User: A tryptophan, the only one at this site, sits in a helix of the target, a GNAT family N-acetyltransferase from Zooshikella. What suits the surface around it?

The target sequence is MCIRKIIESDWDSIEQIQAQSYYEVEPEDISVLKSKWVVSPCTCKVFEYDGCVLGYLLAHPWAKKAPPKLHEKITVSEKVCSRLYLHDLAVDQHSRGNGVAHRLVEDLLETALAANVQEIMLVSVQLTTPFWSRYGFKKDNNVAICQSYGPSGCLMRKEM

The starting nanobody is QVQLVESGGRLVQTGGSLRLSCAASGDTFSIDIMGWFRQAPGKEREFVAAIDLNDGITYYADSVAGRFTISRDNAKNTVALQMNSLKPEDTAIYYCAASRLRSNRPGATYWGQGTQVTVSS

This is the structural model for those sequences.
Amino acid sequence: MCIRKIIESDWDSIEQIQAQSYYEVEPEDISVLKSKWVVSPCTCKVFEYDGCVLGYLLAHPWAKKAPPKLHEKITVSEKVCSRLYLHDLAVDQHSRGNGVAHRLVEDLLETALAANVQEIMLVSVQLTTPFWSRYGFKKDNNVAICQSYGPSGCLMRKEM
Amino acid sequence: QVQLVESGGRLVQTGGSLRLSCAASGDTFSIDIMGWFRQAPGKEREFVAAIDLNDGITYYADSVAGRFTISRDNAKNTVALQMNSLKPEDTAIYYCAASRLRSNRPGATYWGQGTQVTVSS
Repeated sequence: MCIRKIIESDWDSIEQIQAQSYYEVEPEDISVLKSKWVVSPCTCKVFEYDGCVLGYLLAHPWAKKAPPKLHEKITVSEKVCSRLYLHDLAVDQHSRGNGVAHRLVEDLLETALAANVQEIMLVSVQLTTPFWSRYGFKKDNNVAICQSYGPSGCLMRKEM
Repeated sequence: QVQLVESGGRLVQTGGSLRLSCAASGDTFSIDIMGWFRQAPGKEREFVAAIDLNDGITYYADSVAGRFTISRDNAKNTVALQMNSLKPEDTAIYYCAASRLRSNRPGATYWGQGTQVTVSS
């Protein structure tokens, strides 16, 4: 009962969790987030405990070298794509100390390995790159990142 | 809006110790990681240490590992940096930073004003 695929009724909780941290950064419309789930339901999960959603992770196939533009829906998934883009990871403010982020990332890594995914990519910020480095992600300074991520975004990749 | 206030920077002798503190206020519910960066004159700002507020795991730059310790104080959303065996190369402005643990959000890092640490030979 800890980690499971997203169902429709989770989206109110996911929206609330997304909103908890975005005073200065515009949250994405929920329809944008849902588009990633629709195209790749097996890589989009929640952490649930006792009927409550404590965190979520959204990932989807992505064939391009540069990350997708923020605030844009995706409508077509390449089913035979060896790369995942980790779009969003967020933890509910009241579940600190329960390892929710760690468990969601480990679940994605297990899912990716089972699906023979060759690479996962994500955009992080400088303060959080040590967290991702723990899982084997490394900075990639050779690819330009879309301006929708702002000047402080840091592309990271993990070879599986 | 999150505000970060550093304290504790001062002049110390080589081999000495110093404790920096950073308190976060405002909407701190969204902060997942807090840490320290430093910037010496004429150099780029560099990572020093971080602590994941969700699981307590700590991270250190190689240049400070074994000498510096980051910890969370009893007061919520306050972190400290204990700096031992200080060297002249540790001289810098030390900035507290806080961020949400996300994979794709621009501008998600909050910065303090900085506190000066000077290590004399």

Reply: Numbering runs sequentially along each chain, without an antibody scheme. That tryptophan is the target's Trp132, and the site also includes its Asp88, Leu89 and Phe131. All structures and binding effects here are computed, and none has been tested experimentally.

User: What does Ile57Tyr/Ser103Val do to the nanobody?

Reply: This mutant ranks better and becomes the current lead. In CDR3, Ser103 hydrogen-bonds to the target's backbone, whereas valine nestles against its Leu86, Leu89, Leu122 and Trp132, a plausible fit to a hydrophobic pocket. Tyr57 in CDR2 also leans more fully on target Arg134, so either replacement may contribute.

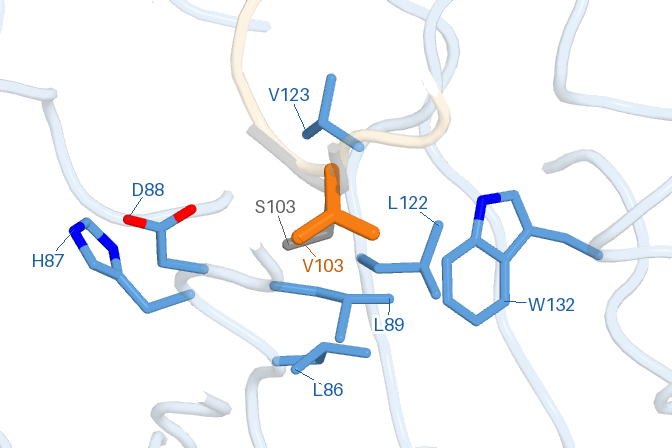
Ser103Val near Leu86, Leu89 and Trp132, with the old side chain gray, the new orange and target residues blue. Throughout, dashed lines are the polar contacts of just the one model drawn; the text counts only contacts that most of the models share.

User: And Asp32Ser/Ala97Gly?

Reply: It ranks about the same, so the current lead stays. Binder Asp32 only grazes target Arg96 and serine makes no lasting contact, while alanine and glycine at 97 both just brush target Leu127.

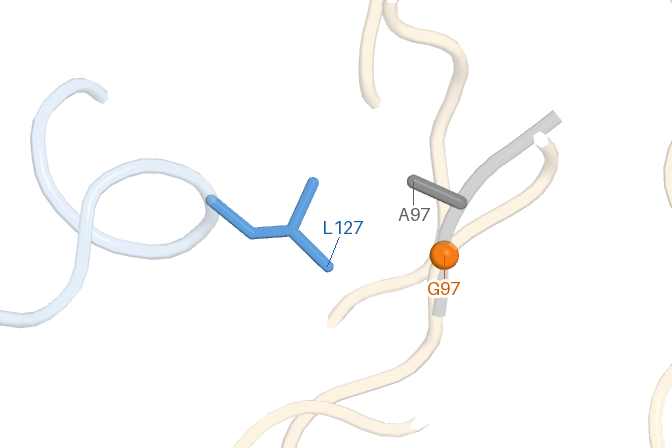
Ala97Gly beside target Leu127.

User: What about Asp27Asn/Thr28Ser in CDR1?

Reply: The ranking holds level, and neither is kept. Asn27 adds a hydrogen bond to target Gln93, while Ser28 loses threonine's faint contact with target Arg96.

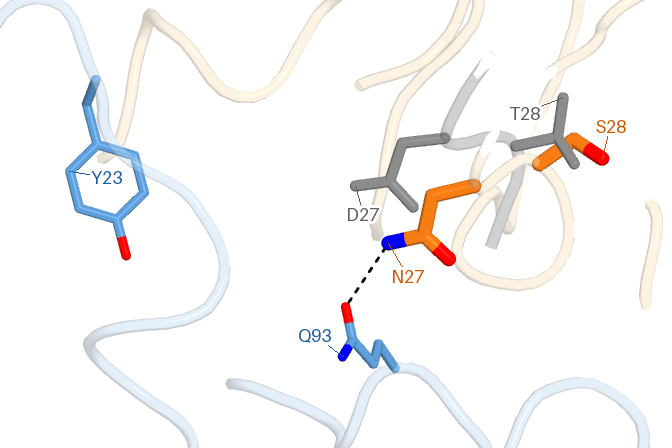
Asp27Asn/Thr28Ser with target Tyr23 and Gln93.

User: How does Ile33Val/Val103Arg fare?

Reply: It ranks worse. Binder residue 33 still rests on target Leu127, but Arg103 abandons the pocket valine fills and only skims target Gln18, Tyr22 and Asp88. Losing that nonpolar packing is the likelier cost.

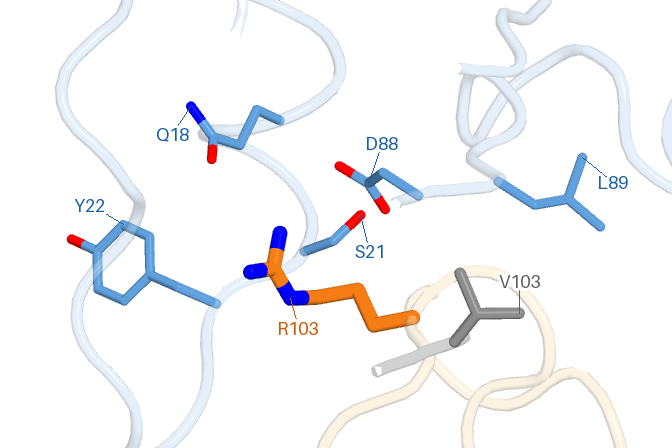
Val103Arg near target Tyr22 and Asp88, with the old binder overlaid on the new pose.

User: Next, Gly35Arg/Gly107Lys?

Reply: This pair ranks far worse, with no reliable placement on the target. The glycines lie close to target Leu127 and Val125, respectively, where long charged side chains may not fit.

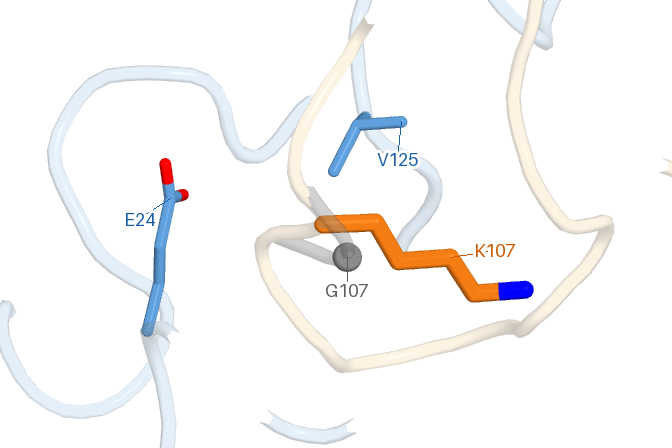
Gly107Lys with target Glu24 and Val125.

User: And Leu101Tyr/Arg102Leu in CDR3?

Reply: It ranks better, and both enter the current lead. Tyr101 keeps leucine's contacts with target Ala101 and Phe131, reaches Leu89 and Trp132, and makes backbone hydrogen bonds with Thr128 and Trp132. Residue 102 gives up a salt bridge to target Asp88, and as the binder shifts, Leu102 takes over Val103's pocket. Fuller hydrophobic packing may outweigh the lost charge pair.

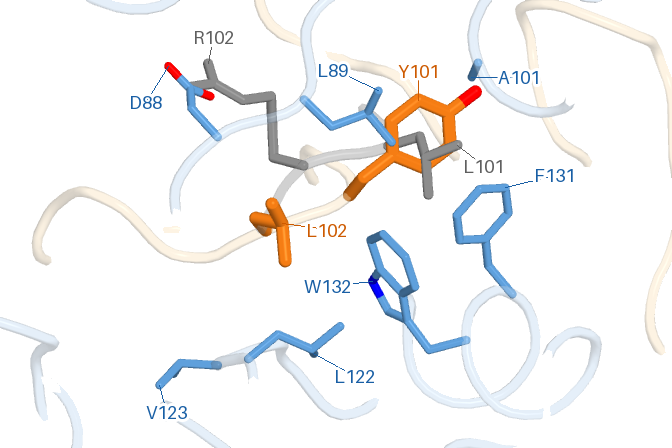
Leu101Tyr/Arg102Leu among target Asp88, Leu89, Phe131 and Trp132.

User: What happens with Gly35Glu/Asp55Leu?

Reply: The mutant ranks far worse. Glu35 presses a charge against the target's nonpolar Leu127, Leu55 trades a salt bridge with target Arg134 for contact with His102, and the binder moves. Either change could be responsible.

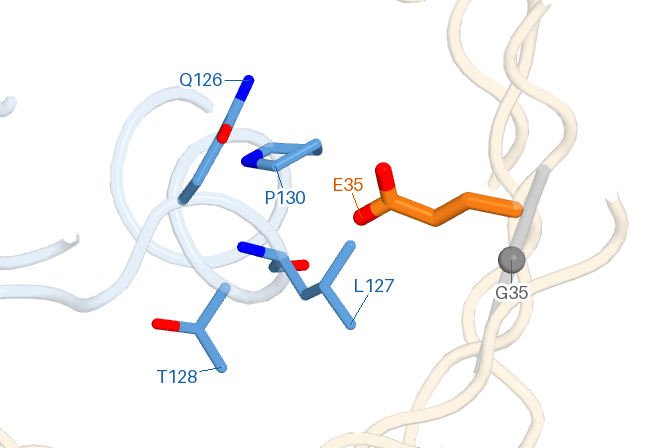
Gly35Glu near target Gln126 and Leu127.

User: And Ala50Pro alone?

Reply: Proline ranks worse. It meets target Pro130 where alanine just brushes Leu127, but binder Tyr59 loses its packing on target Phe131 and its hydrogen bond to Arg134. The rigid ring may distort CDR2.

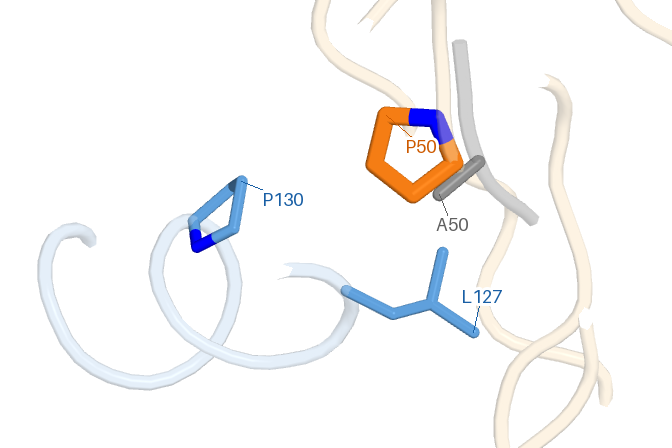
Ala50Pro with target Leu127 and Pro130.

User: What about Tyr57Gly/Thr109Val?

Reply: There is no real change in rank, so the current lead stands. Gly57 loses contact with target Arg134, while Val109 sits more snugly on target Val125 than threonine does. The effects may be small or may cancel.

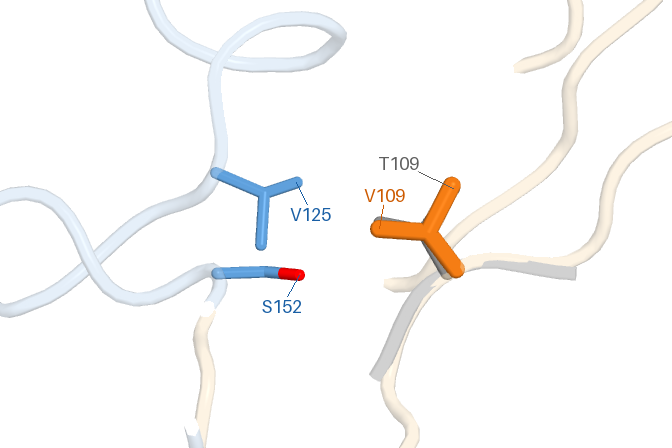
Thr109Val with target Val125 and Ser152.

User: And Phe29Trp/Asp55Ser?

Reply: It ranks about the same and is not adopted. Of phenylalanine's target partners, Gln20, Tyr23 and Gln93, Trp29 keeps only Gln93. Ser55 drops the salt bridge to target Arg134, which therefore seems dispensable.

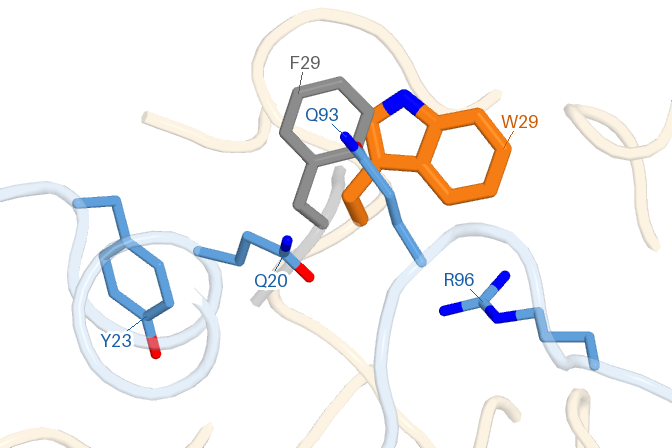
Phe29Trp near target Gln20, Tyr23 and Gln93.

User: How about Ile31Tyr/Asn54Tyr?

Reply: These rank far worse. Binder Ile31 and Asn54 hydrogen-bond to the target loop at Arg96 and Gly97. The tyrosines lose those bonds as the binder shifts, with Tyr54 lying along target Gly97, Asn98 and His102. One or both rings may be too bulky here.

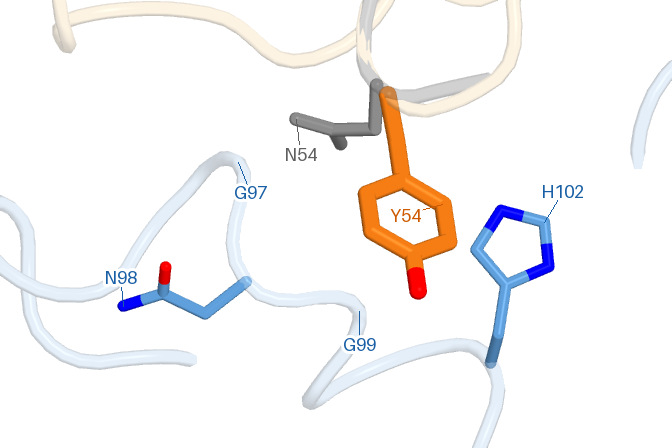
Asn54Tyr near target Gly97, Asn98 and His102, with the old binder overlaid on the new pose.

User: What does Leu102Asn do?

Reply: On its own it ranks far worse. Leucine fills the target's Leu86, Leu89, Leu122 and Trp132 pocket, whereas asparagine makes only glancing contacts and the binder slips. The two are similar in size, which points to a need for nonpolar character.

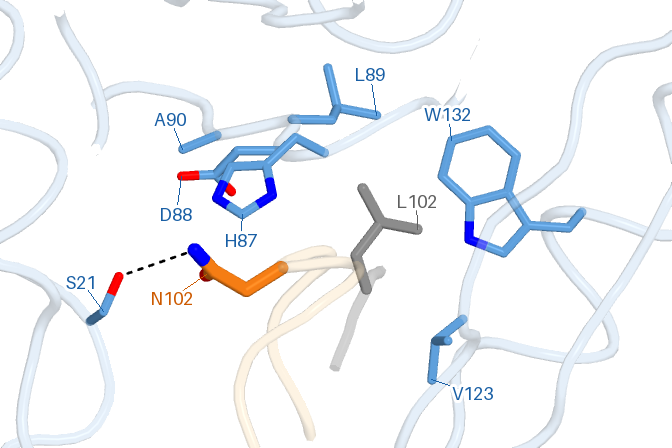
Leu102Asn near target Asp88, Leu89 and Trp132.

User: And Leu102Arg/Asn104Tyr?

Reply: The combination ranks worse. Arg102 regains the salt bridge to target Asp88 but vacates the pocket, and binder Tyr101 loses its backbone hydrogen bonds. Tyr104 swaps bonds with target Tyr22 and Asp88 for broad contact around Val123 and Tyr149, apparently without compensating.

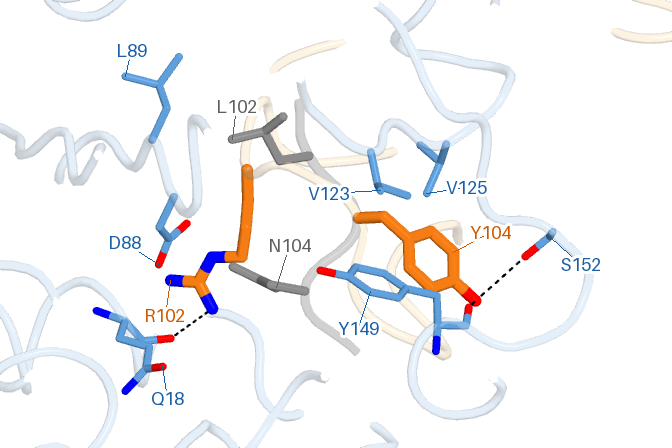
Leu102Arg/Asn104Tyr with target Asp88, Val123 and Tyr149.

User: What about Ser99Tyr/Tyr101Trp?

Reply: It ranks far worse. Tyr99 presses onto target Leu127 and Thr128, which serine only grazes. Trp101 loses tyrosine's hydrogen bonds and its reach to target Leu89 and Trp132. The binder is displaced, perhaps by the added bulk.

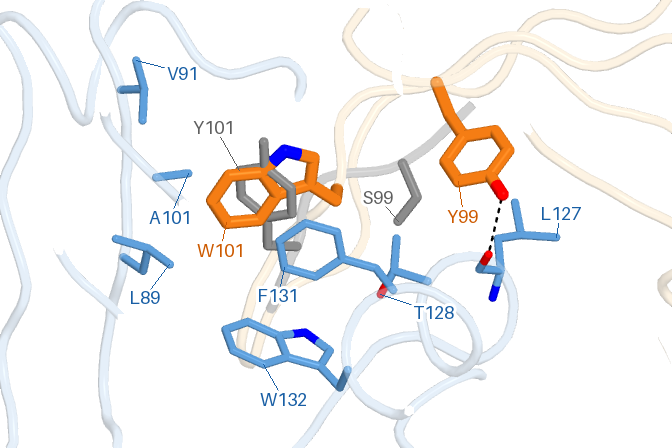
Ser99Tyr/Tyr101Trp with target Leu127, Phe131 and Trp132.

User: And Phe29Asp/Gly35Asp?

Reply: This mutant ranks far worse and has no trustworthy pose. It removes the ring lying on target Gln20, Tyr23 and Gln93, and again puts a charge at binder position 35, near target Leu127. Their separate effects are unclear.

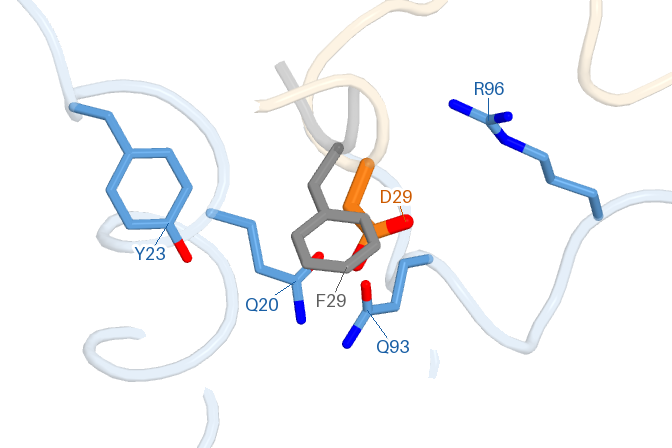
Phe29Asp near target Tyr23 and Gln93, with the mutant overlaid on the earlier pose.

User: How does Tyr59His/Arg100Tyr compare?

Reply: It ranks worse. His59 keeps target Pro130 but loses Phe131 and Arg134. Tyr100 still touches target Ser21, but lacks arginine's hydrogen bonds and its salt bridge to Asp88. Both losses could matter.

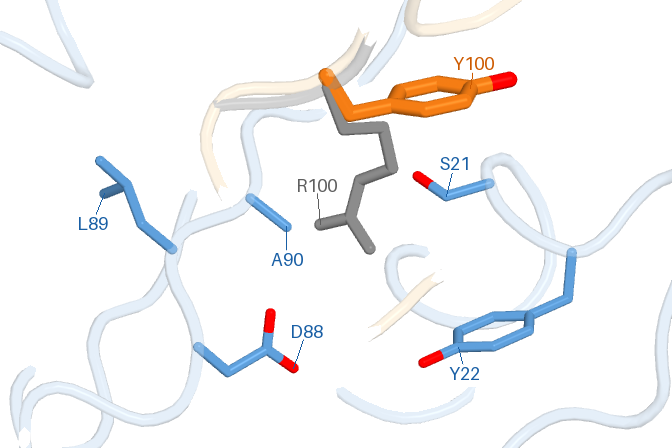
Arg100Tyr with target Ser21, Asp88 and Leu89.

User: And Phe29Tyr?

Reply: The rank is essentially unchanged, so phenylalanine stays. Tyrosine keeps target Gln93 and lets go of Gln20 and Tyr23, suggesting those two contacts add little.

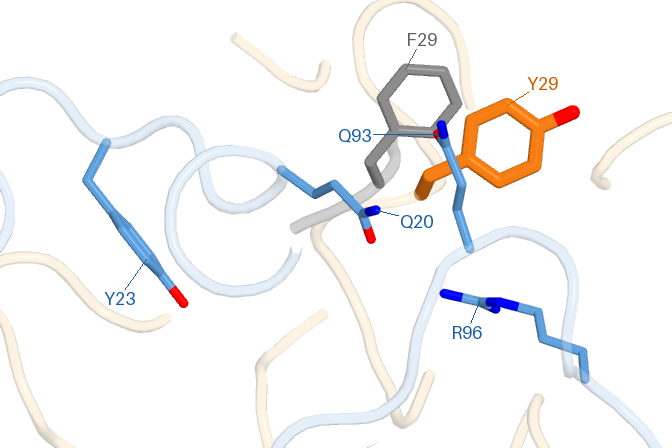
Phe29Tyr near target Gln20, Tyr23 and Gln93.

User: What about Arg105Gly?

Reply: Glycine ranks better and joins the current lead. Arginine lies against target Tyr22 and Val25, whereas glycine only skims Val25, Leu70, Ser148 and Tyr149. The contacts do not explain the gain, though a more flexible CDR3 might settle more easily.

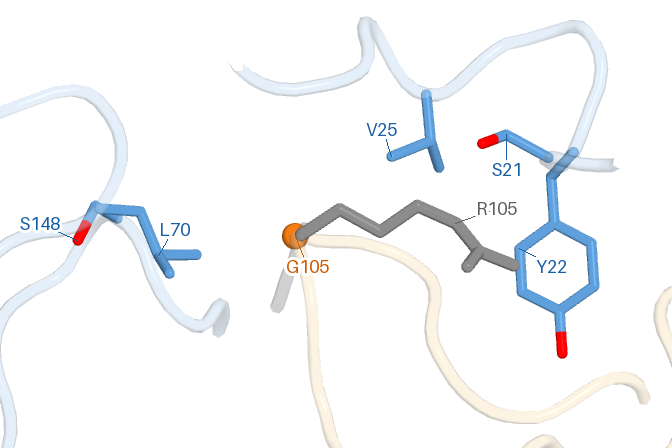
Arg105Gly with target Tyr22, Val25 and Leu70.

User: Which design is best overall?

Reply: The one carrying Ile57Tyr/Leu101Tyr/Arg102Leu/Ser103Val/Arg105Gly, which ranks far better than the start and has a confidently predicted interface.

Its sequence is QVQLVESGGRLVQTGGSLRLSCAASGDTFSIDIMGWFRQAPGKEREFVAAIDLNDGYTYYADSVAGRFTISRDNAKNTVALQMNSLKPEDTAIYYCAASRYLVNGPGATYWGQGTQVTVSS

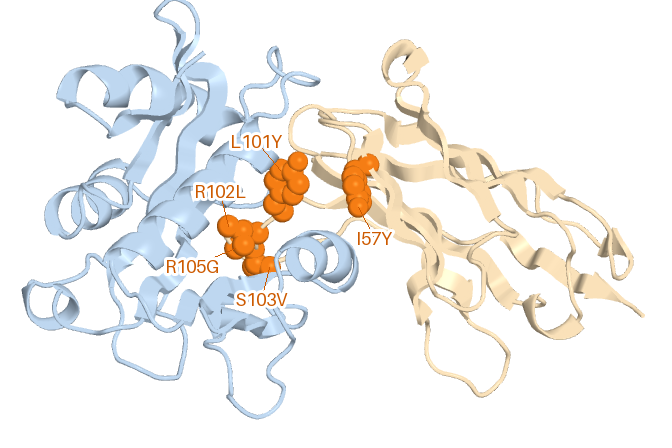
The final complex, with the target pale blue, the binder pale orange and changed side chains as orange spheres.

User: So what does this target want from a binder?

Reply: The predictions favor a hydrophobic CDR3 center: leucine at 102 against target Leu89, Leu122 and Trp132, tyrosine at 101 against Phe131 and Trp132, and valine at 103, which ends up along target Val123 to Val125. Glycine is preferred to arginine at 105.

Around that core, they favor keeping binder Ile31 and Asn54 bonded to the target's Arg96 loop, Tyr59 on its Pro130, Phe131 and Arg134, and Ile33, Phe37 and Phe47 on the stretch from Gln126 to Phe131. Binder position 29 accepts all three aromatic rings tried.

They disfavor replacing the pocket-filling residue with a polar or charged one, even for a salt bridge, and placing proline at 50. Charges at 35 and extra bulk at 31, 54, 99 or 101 also look best avoided, though each appears only in paired replacements.